Successive mutations of a minibinder against an Aeromonas DUF4406 protein

The target is a DUF4406 domain-containing protein from Aeromonas, with the sequence: MAKIYIAGPMAGLPNFNRDAFRHEAKRLQSAGHATLASAFLPAFVEPHKREAIIFSVDQVVMLPGWERCPQATAEHALAIKLGKPVILTSIPHEEAA

The starting design is a 79-residue minibinder: QPAPSAQLKFFLENIFPAESAKKYAKQFGGNEALMREQFGEQLSDDDVDILVRLIKEVLRAVNDDDEEEVEEIARRARQ

In silico complex, binder last:
Amino acid sequence: MAKIYIAGPMAGLPNFNRDAFRHEAKRLQSAGHATLASAFLPAFVEPHKREAIIFSVDQVVMLPGWERCPQATAEHALAIKLGKPVILTSIPHEEAA
Amino acid sequence: QPAPSAQLKFFLENIFPAESAKKYAKQFGGNEALMREQFGEQLSDDDVDILVRLIKEVLRAVNDDDEEEVEEIARRARQ
């Protein structure tokens, strides 16, 4: 069992991208992992609390499109700096070609 | 009383340390519906029930100005 933080784009997406976060959280939980998704944190959670979570987790998972989200990009950079395993999820659209 | 899941323990370790527990209890107050809306996306109904009870206990301890009880509640929650 691993503790996993899920980061990704939120603003400008349908329903704040919650379906994507929920789907990935369910996948990881079914594999026996504990998850904490950035989209499901209360809005009053302070920025330093988000950074503290990344310090404590075993892995960080990045949802597709995270590169366009300043918050997710910052969280990715922090994970790399701390030497945390960073997993990039595949974009389903690669098959559409 | 069901035991806290690994998922709930992970939440409590990260969002319910004693120093933050007082803020969360004051923000939610006794608003059970708000807590279920906020946490029900990732927690089972049983885990949410446990979290709701914890937040209400912390709120009561805060209202009684009982700092030691707040720390004890947070400690028990994390086991």

All structures and outcomes described here are computed predictions, not measurements.

For binding to the target, S20N/E41F is predicted to be neutral. The mutations lie in the binder's second and third helices, but the binder cannot be placed reliably on the target with or without them. The starting sequence remains the working design.

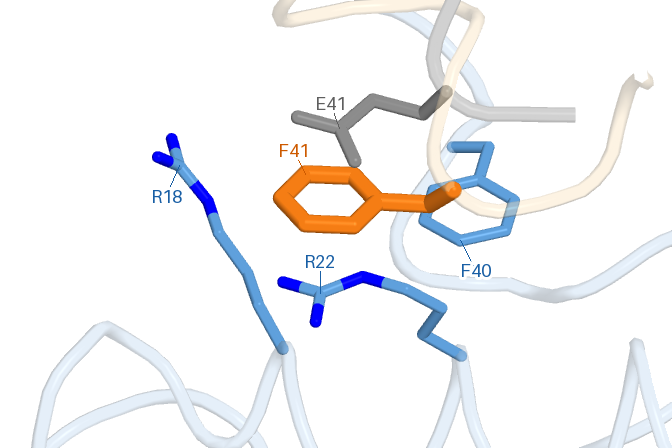
E41F near target R18, R22 and F40, with the old side chain in gray, the new one in orange and target residues in blue. In every panel, a dashed line is a polar contact in that particular model; some don't hold up in repeat predictions, and the text doesn't count them.

It seems that F10M/F11N, placed in the working design, is unfavorable to predicted binding. Helix 1 gives up its neighboring aromatic rings, and with them some hydrophobic surface, but there is still no reliable placement to explain the result. The variant is dropped.

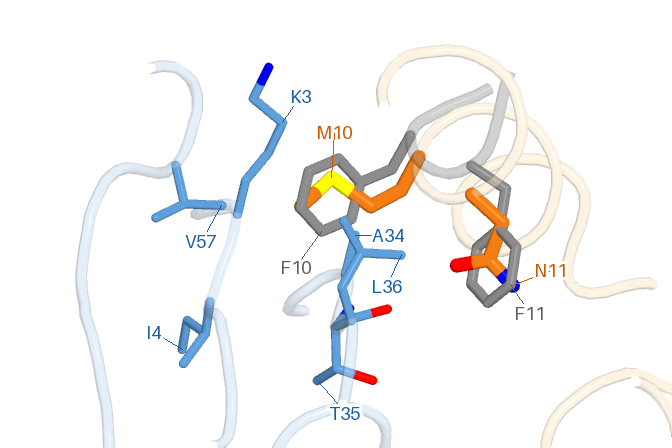
F10M/F11N near target K3, A34, T35 and L36.

With F28L/F39L, the binder is expected to bind much as before. These smaller hydrophobic residues in helices 2 and 3 leave its placement uncertain, and neither is kept.

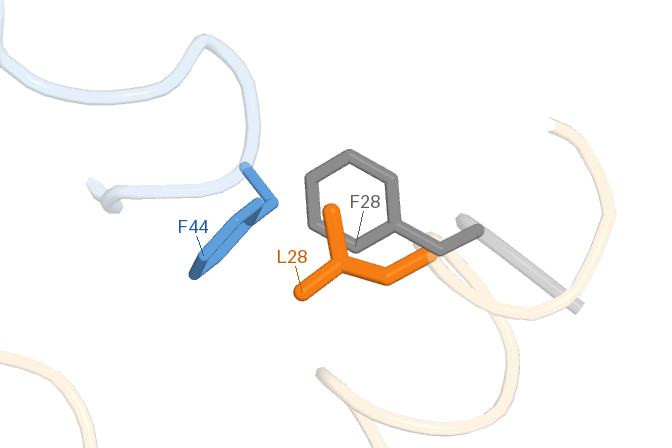
F28L near target F44.

The N14I/I15L variant is a stronger predicted binder than the working design, and replaces it. A defined complex now appears, with both new helix 1 residues resting against target L36 and binder I14 also reaching target I53. Exchanging a polar amide for isoleucine plausibly suits this hydrophobic patch, although the leucine may contribute too.

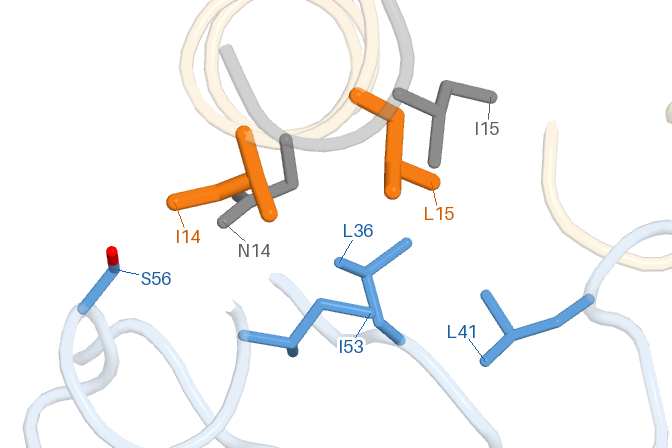
N14I/I15L near target L36, L41, I53 and S56.

E19D/S20D, in helix 2, moves predicted binding upward and is retained. Binder S20 only grazes target K49, whereas D20 forms a salt bridge with it. The same lysine gains a hydrogen bond to the backbone of binder I14 and a contact with binder L15. Position 19 has no lasting target contact as either residue, so the new charge pair is the likelier cause.

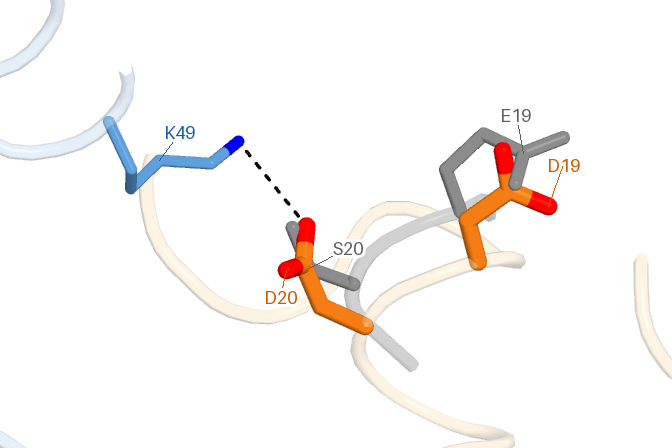
E19D/S20D near target K49.

F10H/E13Q lowers the computed affinity and is discarded. In helix 1, H10 keeps the phenylalanine's contacts with target K3, A34, T35 and L36, but not V57. Uncharged Q13 cannot sustain the salt bridge from binder E13 to target K3, and binder I14 loses its backbone hydrogen bond. Either the more polar ring or the missing charge could be responsible.

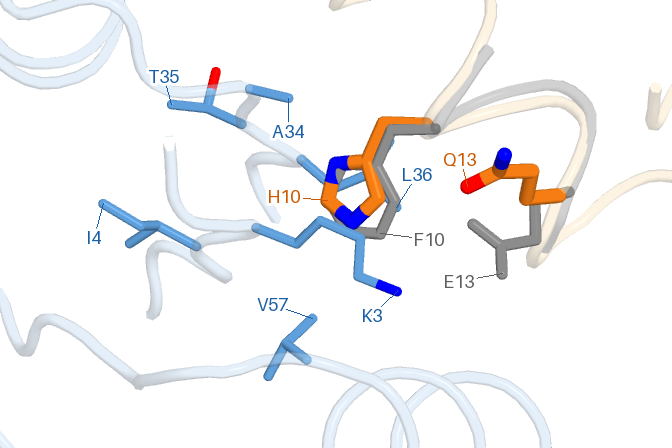
F10H/E13Q near target K3, A34, T35, L36 and V57.

L15R/K23Y is predicted to be highly detrimental, leaving no dependable model of the complex, and is rejected. Binder L15 had lain against target L36 and K49, and binder K23 against target F44. An arginine between a hydrophobic residue and a lysine is probably a poor match, though the tyrosine may share the blame.

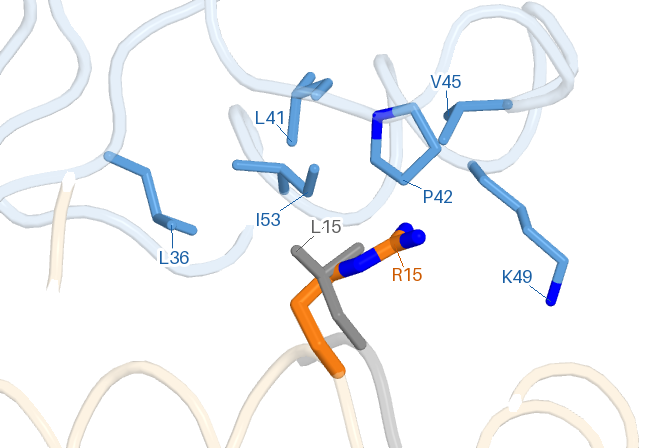
L15R near target L36, P42, K49 and I53.

Y24L/Q27E appears to favor modelled binding and enters the working design. Both original helix 2 residues contact only target F44. L24 adds target P42, while E27 lies against target P42 and A43 and hydrogen-bonds to the backbone of A43 and F44. Binder L15 also shifts from target L36 and K49 to P42. The pair seems to fit this target loop more closely, with a carboxylate well suited to backbone amides.

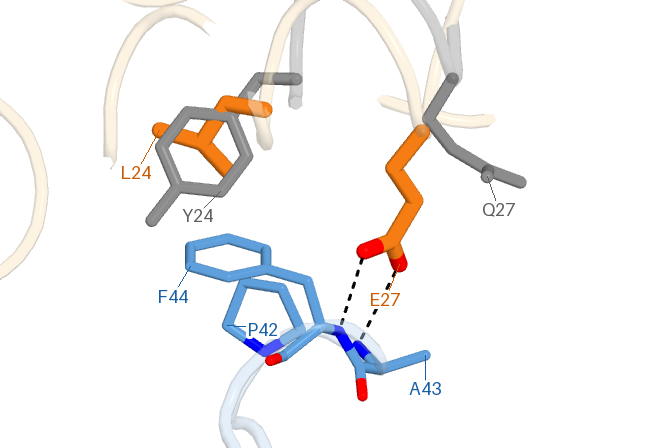
Y24L/Q27E near target P42, A43 and F44.

Introducing D20E/Q38E leaves a weaker predicted binder, which is set aside. E20 still touches target K49 but loses the salt bridge and the contact with target F44, suggesting that the extra methylene misplaces the charge. In helix 3, E38 gives up the glutamine's hydrogen bond to the backbone of target F40 and finds no stable partner. Binder L24 and E27 also lose contact with target P42.

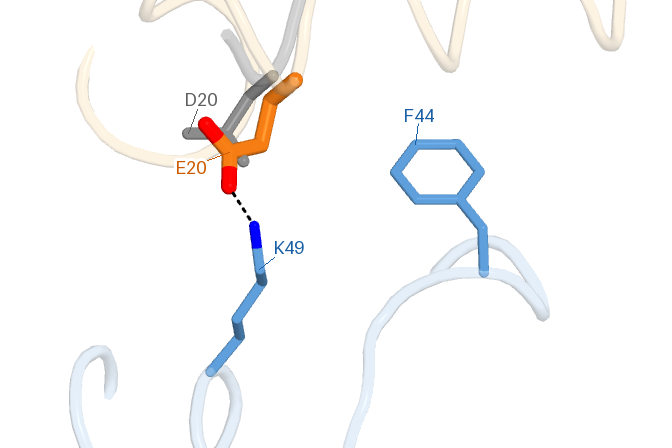
D20E near target F44 and K49.

The F11M/D20K/L24E/Q42F variant is expected to bind far more weakly than the working design and is not kept. M11 engages target L36 more than the phenylalanine did, but K20 loses its target contacts, as might be expected of a lysine facing target K49. E24 takes over that salt bridge at the expense of hydrophobic contacts with target P42 and F44. In helix 3, F42 stays against target F40 and gains a backbone hydrogen bond to target Q29, but forfeits those to target T35 and A37.

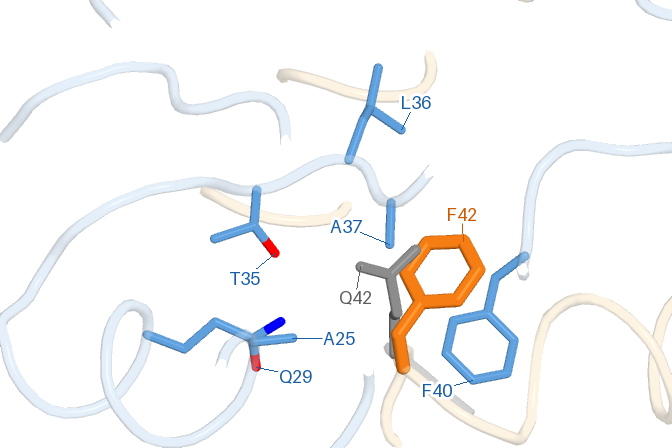
Q42F near target Q29, T35, A37 and F40.

E13K/K23R/E27R sends predicted binding sharply downward and is abandoned. Reversing the charge at binder position 13 breaks the salt bridge to target K3. R27 touches target F44 but lacks the glutamate's hydrogen bonds to the loop backbone. R23 gains a salt bridge to target E46, apparently too little to compensate.

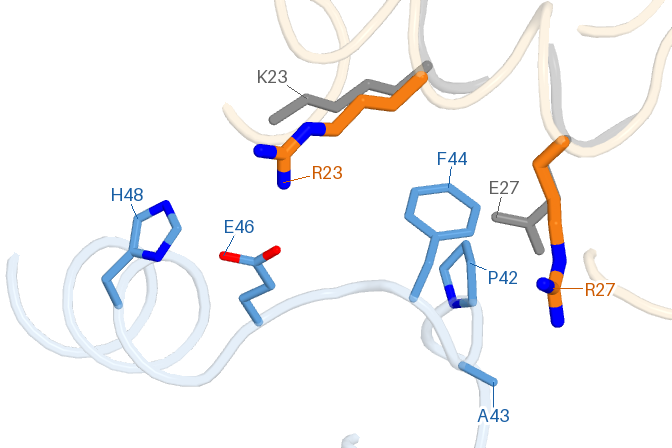
K23R/E27R near target P42, A43, F44 and E46.

F10L/E41Q/L43F/S44N raises the computed affinity, and all four mutations are carried forward. L10 keeps the contacts with target K3, A34, T35 and L36, losing V57, while binder F11 settles against target L36 and P42, perhaps because its neighbor is smaller. In helix 3, Q41 trades a salt bridge with target R22 for side-chain and backbone hydrogen bonds to it. Loop positions 43 and 44 of the binder make no lasting target contact. Binder Q38 and Q42 lose some hydrogen bonds, and no single mutation can be credited with the net gain.

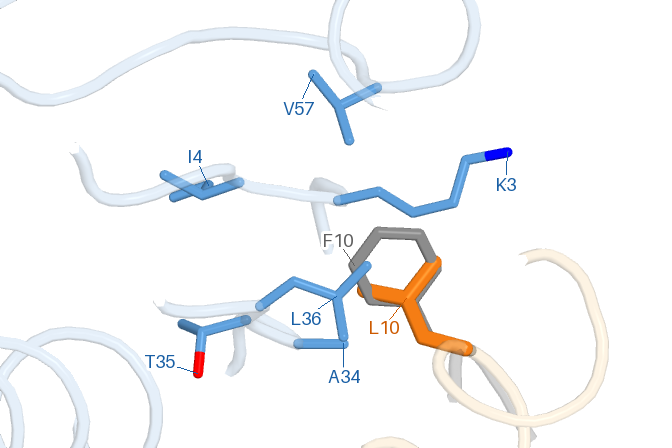
F10L near target K3, A34, T35, L36 and V57.

For predicted binding, A6S/L24V/Q42L is strongly detrimental, so the working design stands. S6, in helix 1, only brushes the target, much like the alanine. The shorter V24 touches target F44 but no longer P42, and L42 stays against target F40 without the glutamine's hydrogen bond to its backbone. Binder I14 also loses its hold on target L36 and K49, so the disturbance seems to spread.

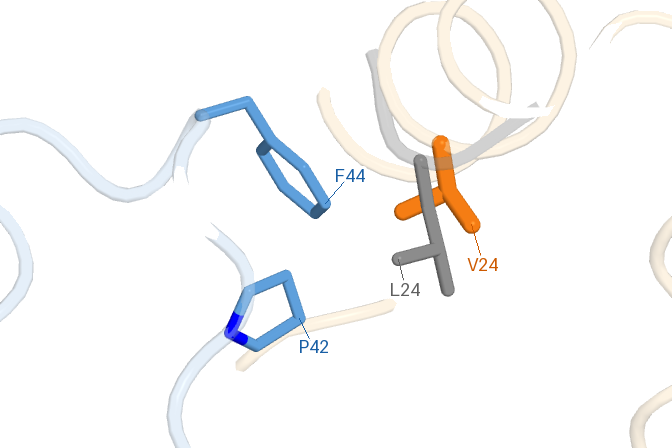
L24V near target P42 and F44.

Q7N/L24I/E27H/Q42K seems very unfavorable to modelled binding and is rejected. Binder Q7, in helix 1, had hydrogen-bonded to target Q29 and the backbone of H33 and T35, which a shorter amide may not reach. The other mutations alter residues that held target F40 and the P42–F44 loop. The binder can no longer be placed reliably, so the causes cannot be separated.

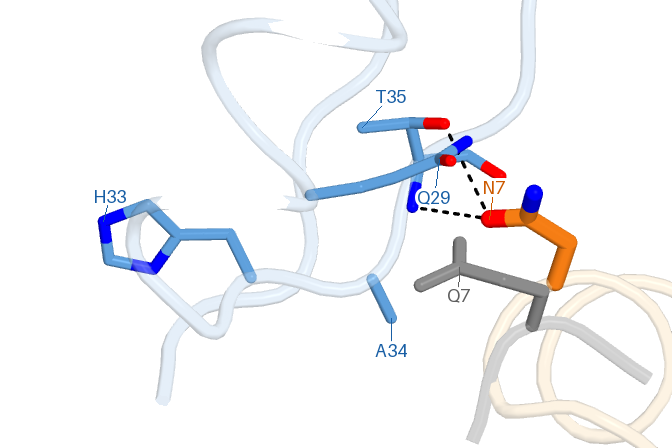
Q7N near target Q29, H33, A34 and T35.

With A3E/L34A, the binder is expected to match the working design, which stays unchanged. Neither position, in the N-terminal loop and helix 3 respectively, holds a target contact before or after. Binder L15 loses contact with target P42 at no evident cost.

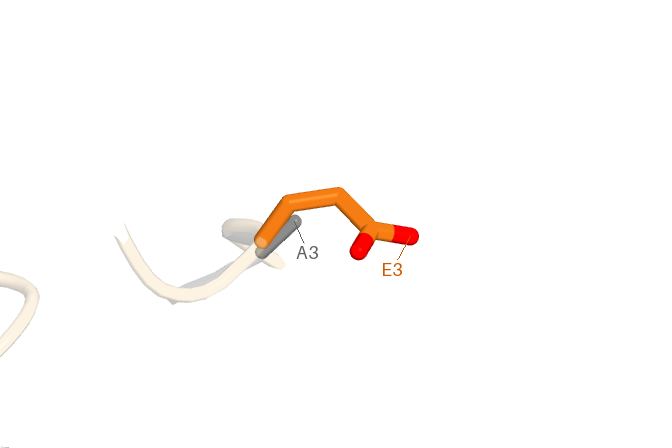
A3E, with no target residue close enough to be drawn.

The N31D/Q38E/L59W variant is a stronger predicted binder and becomes the working design. Binder Q38 has no stable partner at this stage, whereas E38 forms a salt bridge with target R18. Positions 31, in a binder loop, and 59, in helix 4, make no lasting target contact, though indirect effects are possible. Q38E formed no such bridge alongside D20E, so its value probably depends on the surrounding sequence.

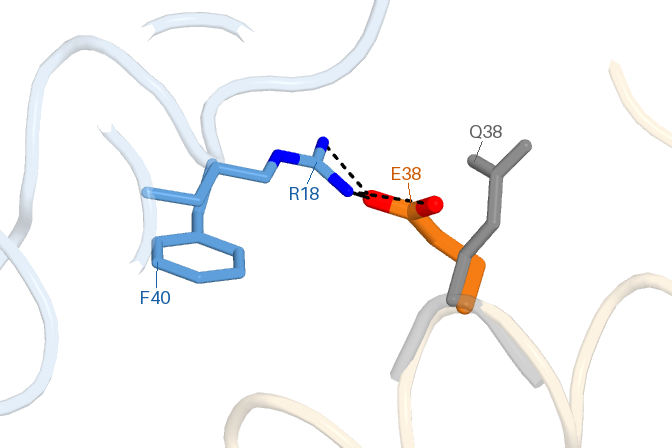
Q38E near target R18 and F40.

L10D/F11M/K23M/L24F drives predicted binding steeply downward and is dropped, with no trustworthy complex remaining. Aspartate puts a charge where binder L10 lay against target A34, T35 and L36, a likely penalty. The other mutations reshape the surface that met target L36, P42 and F44, and may also contribute.

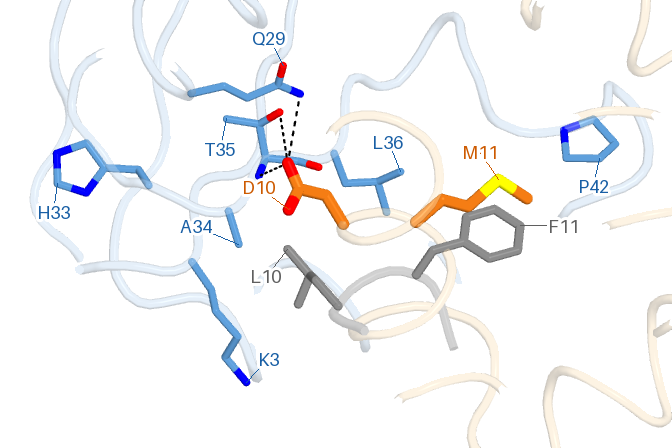
L10D/F11M near target K3, A34, T35, L36 and P42.

L10Y/L15I greatly lowers the computed affinity and is not adopted. Both helix 1 positions keep their target partners, so their own contacts do not explain the result. Binder E27, however, loses contact with target P42 and A43, including the hydrogen bond to A43. The bulkier ring or the β-branched isoleucine may displace the binder from that loop.

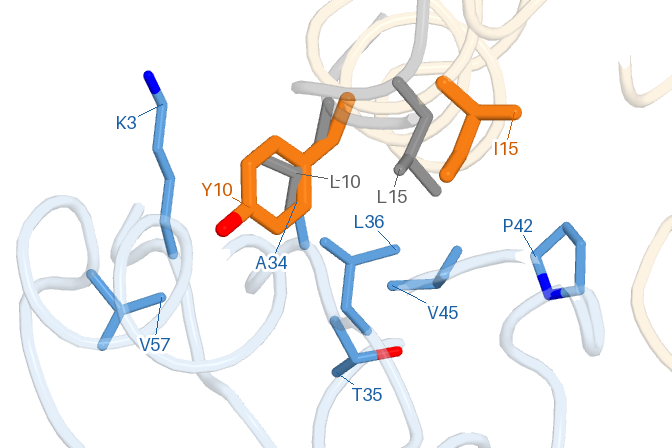
L10Y/L15I near target K3, A34, T35, L36 and P42.

The best design overall combines N14I/I15L, E19D/S20D, Y24L/Q27E, F10L/E41Q/L43F/S44N and N31D/Q38E/L59W. It has a confidently modelled interface and is predicted to bind far better than the start.

Its sequence is: QPAPSAQLKLFLEILFPADDAKKLAKEFGGDEALMREEFGQQFNDDDVDILVRLIKEVWRAVNDDDEEEVEEIARRARQ

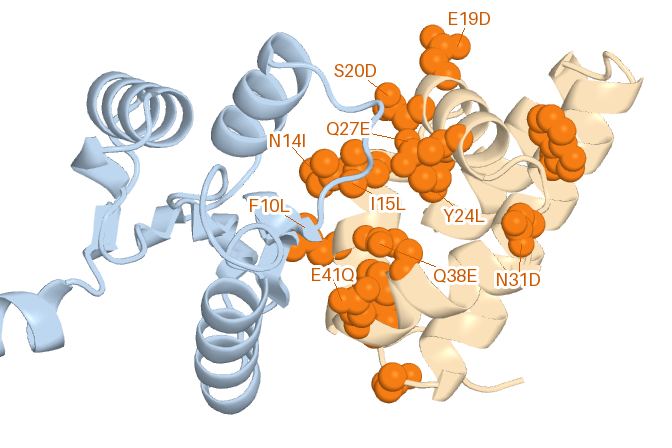
The final complex, with the target in pale blue, the binder in pale orange and side chains that differ from the start as orange spheres.

For this target, the predictions favor a hydrophobic center in which binder L10, F11 and I14 cover target L36 and nearby residues, and binder L15 and L24 meet the target loop at P42 and F44. Leucine is the best-supported choice at positions 10, 15 and 24. Around this center they favor acidic side chains: binder E13 for target K3, the short D20 for target K49, E38 for target R18, and E27 for the backbone of target A43 and F44. Binder Q7 and Q41 hydrogen-bond to target Q29 and T35 and to R22 respectively, while binder K23 and Q42 rest against target F44 and F40.

The predictions disfavor positive charge at binder positions 13, 15, 20 and 27, a longer acid at 20, polar or charged residues at 10, and β-branched, aromatic or charged residues at 24. Because every variant combines several mutations, each of these preferences is an inference from groups of changes.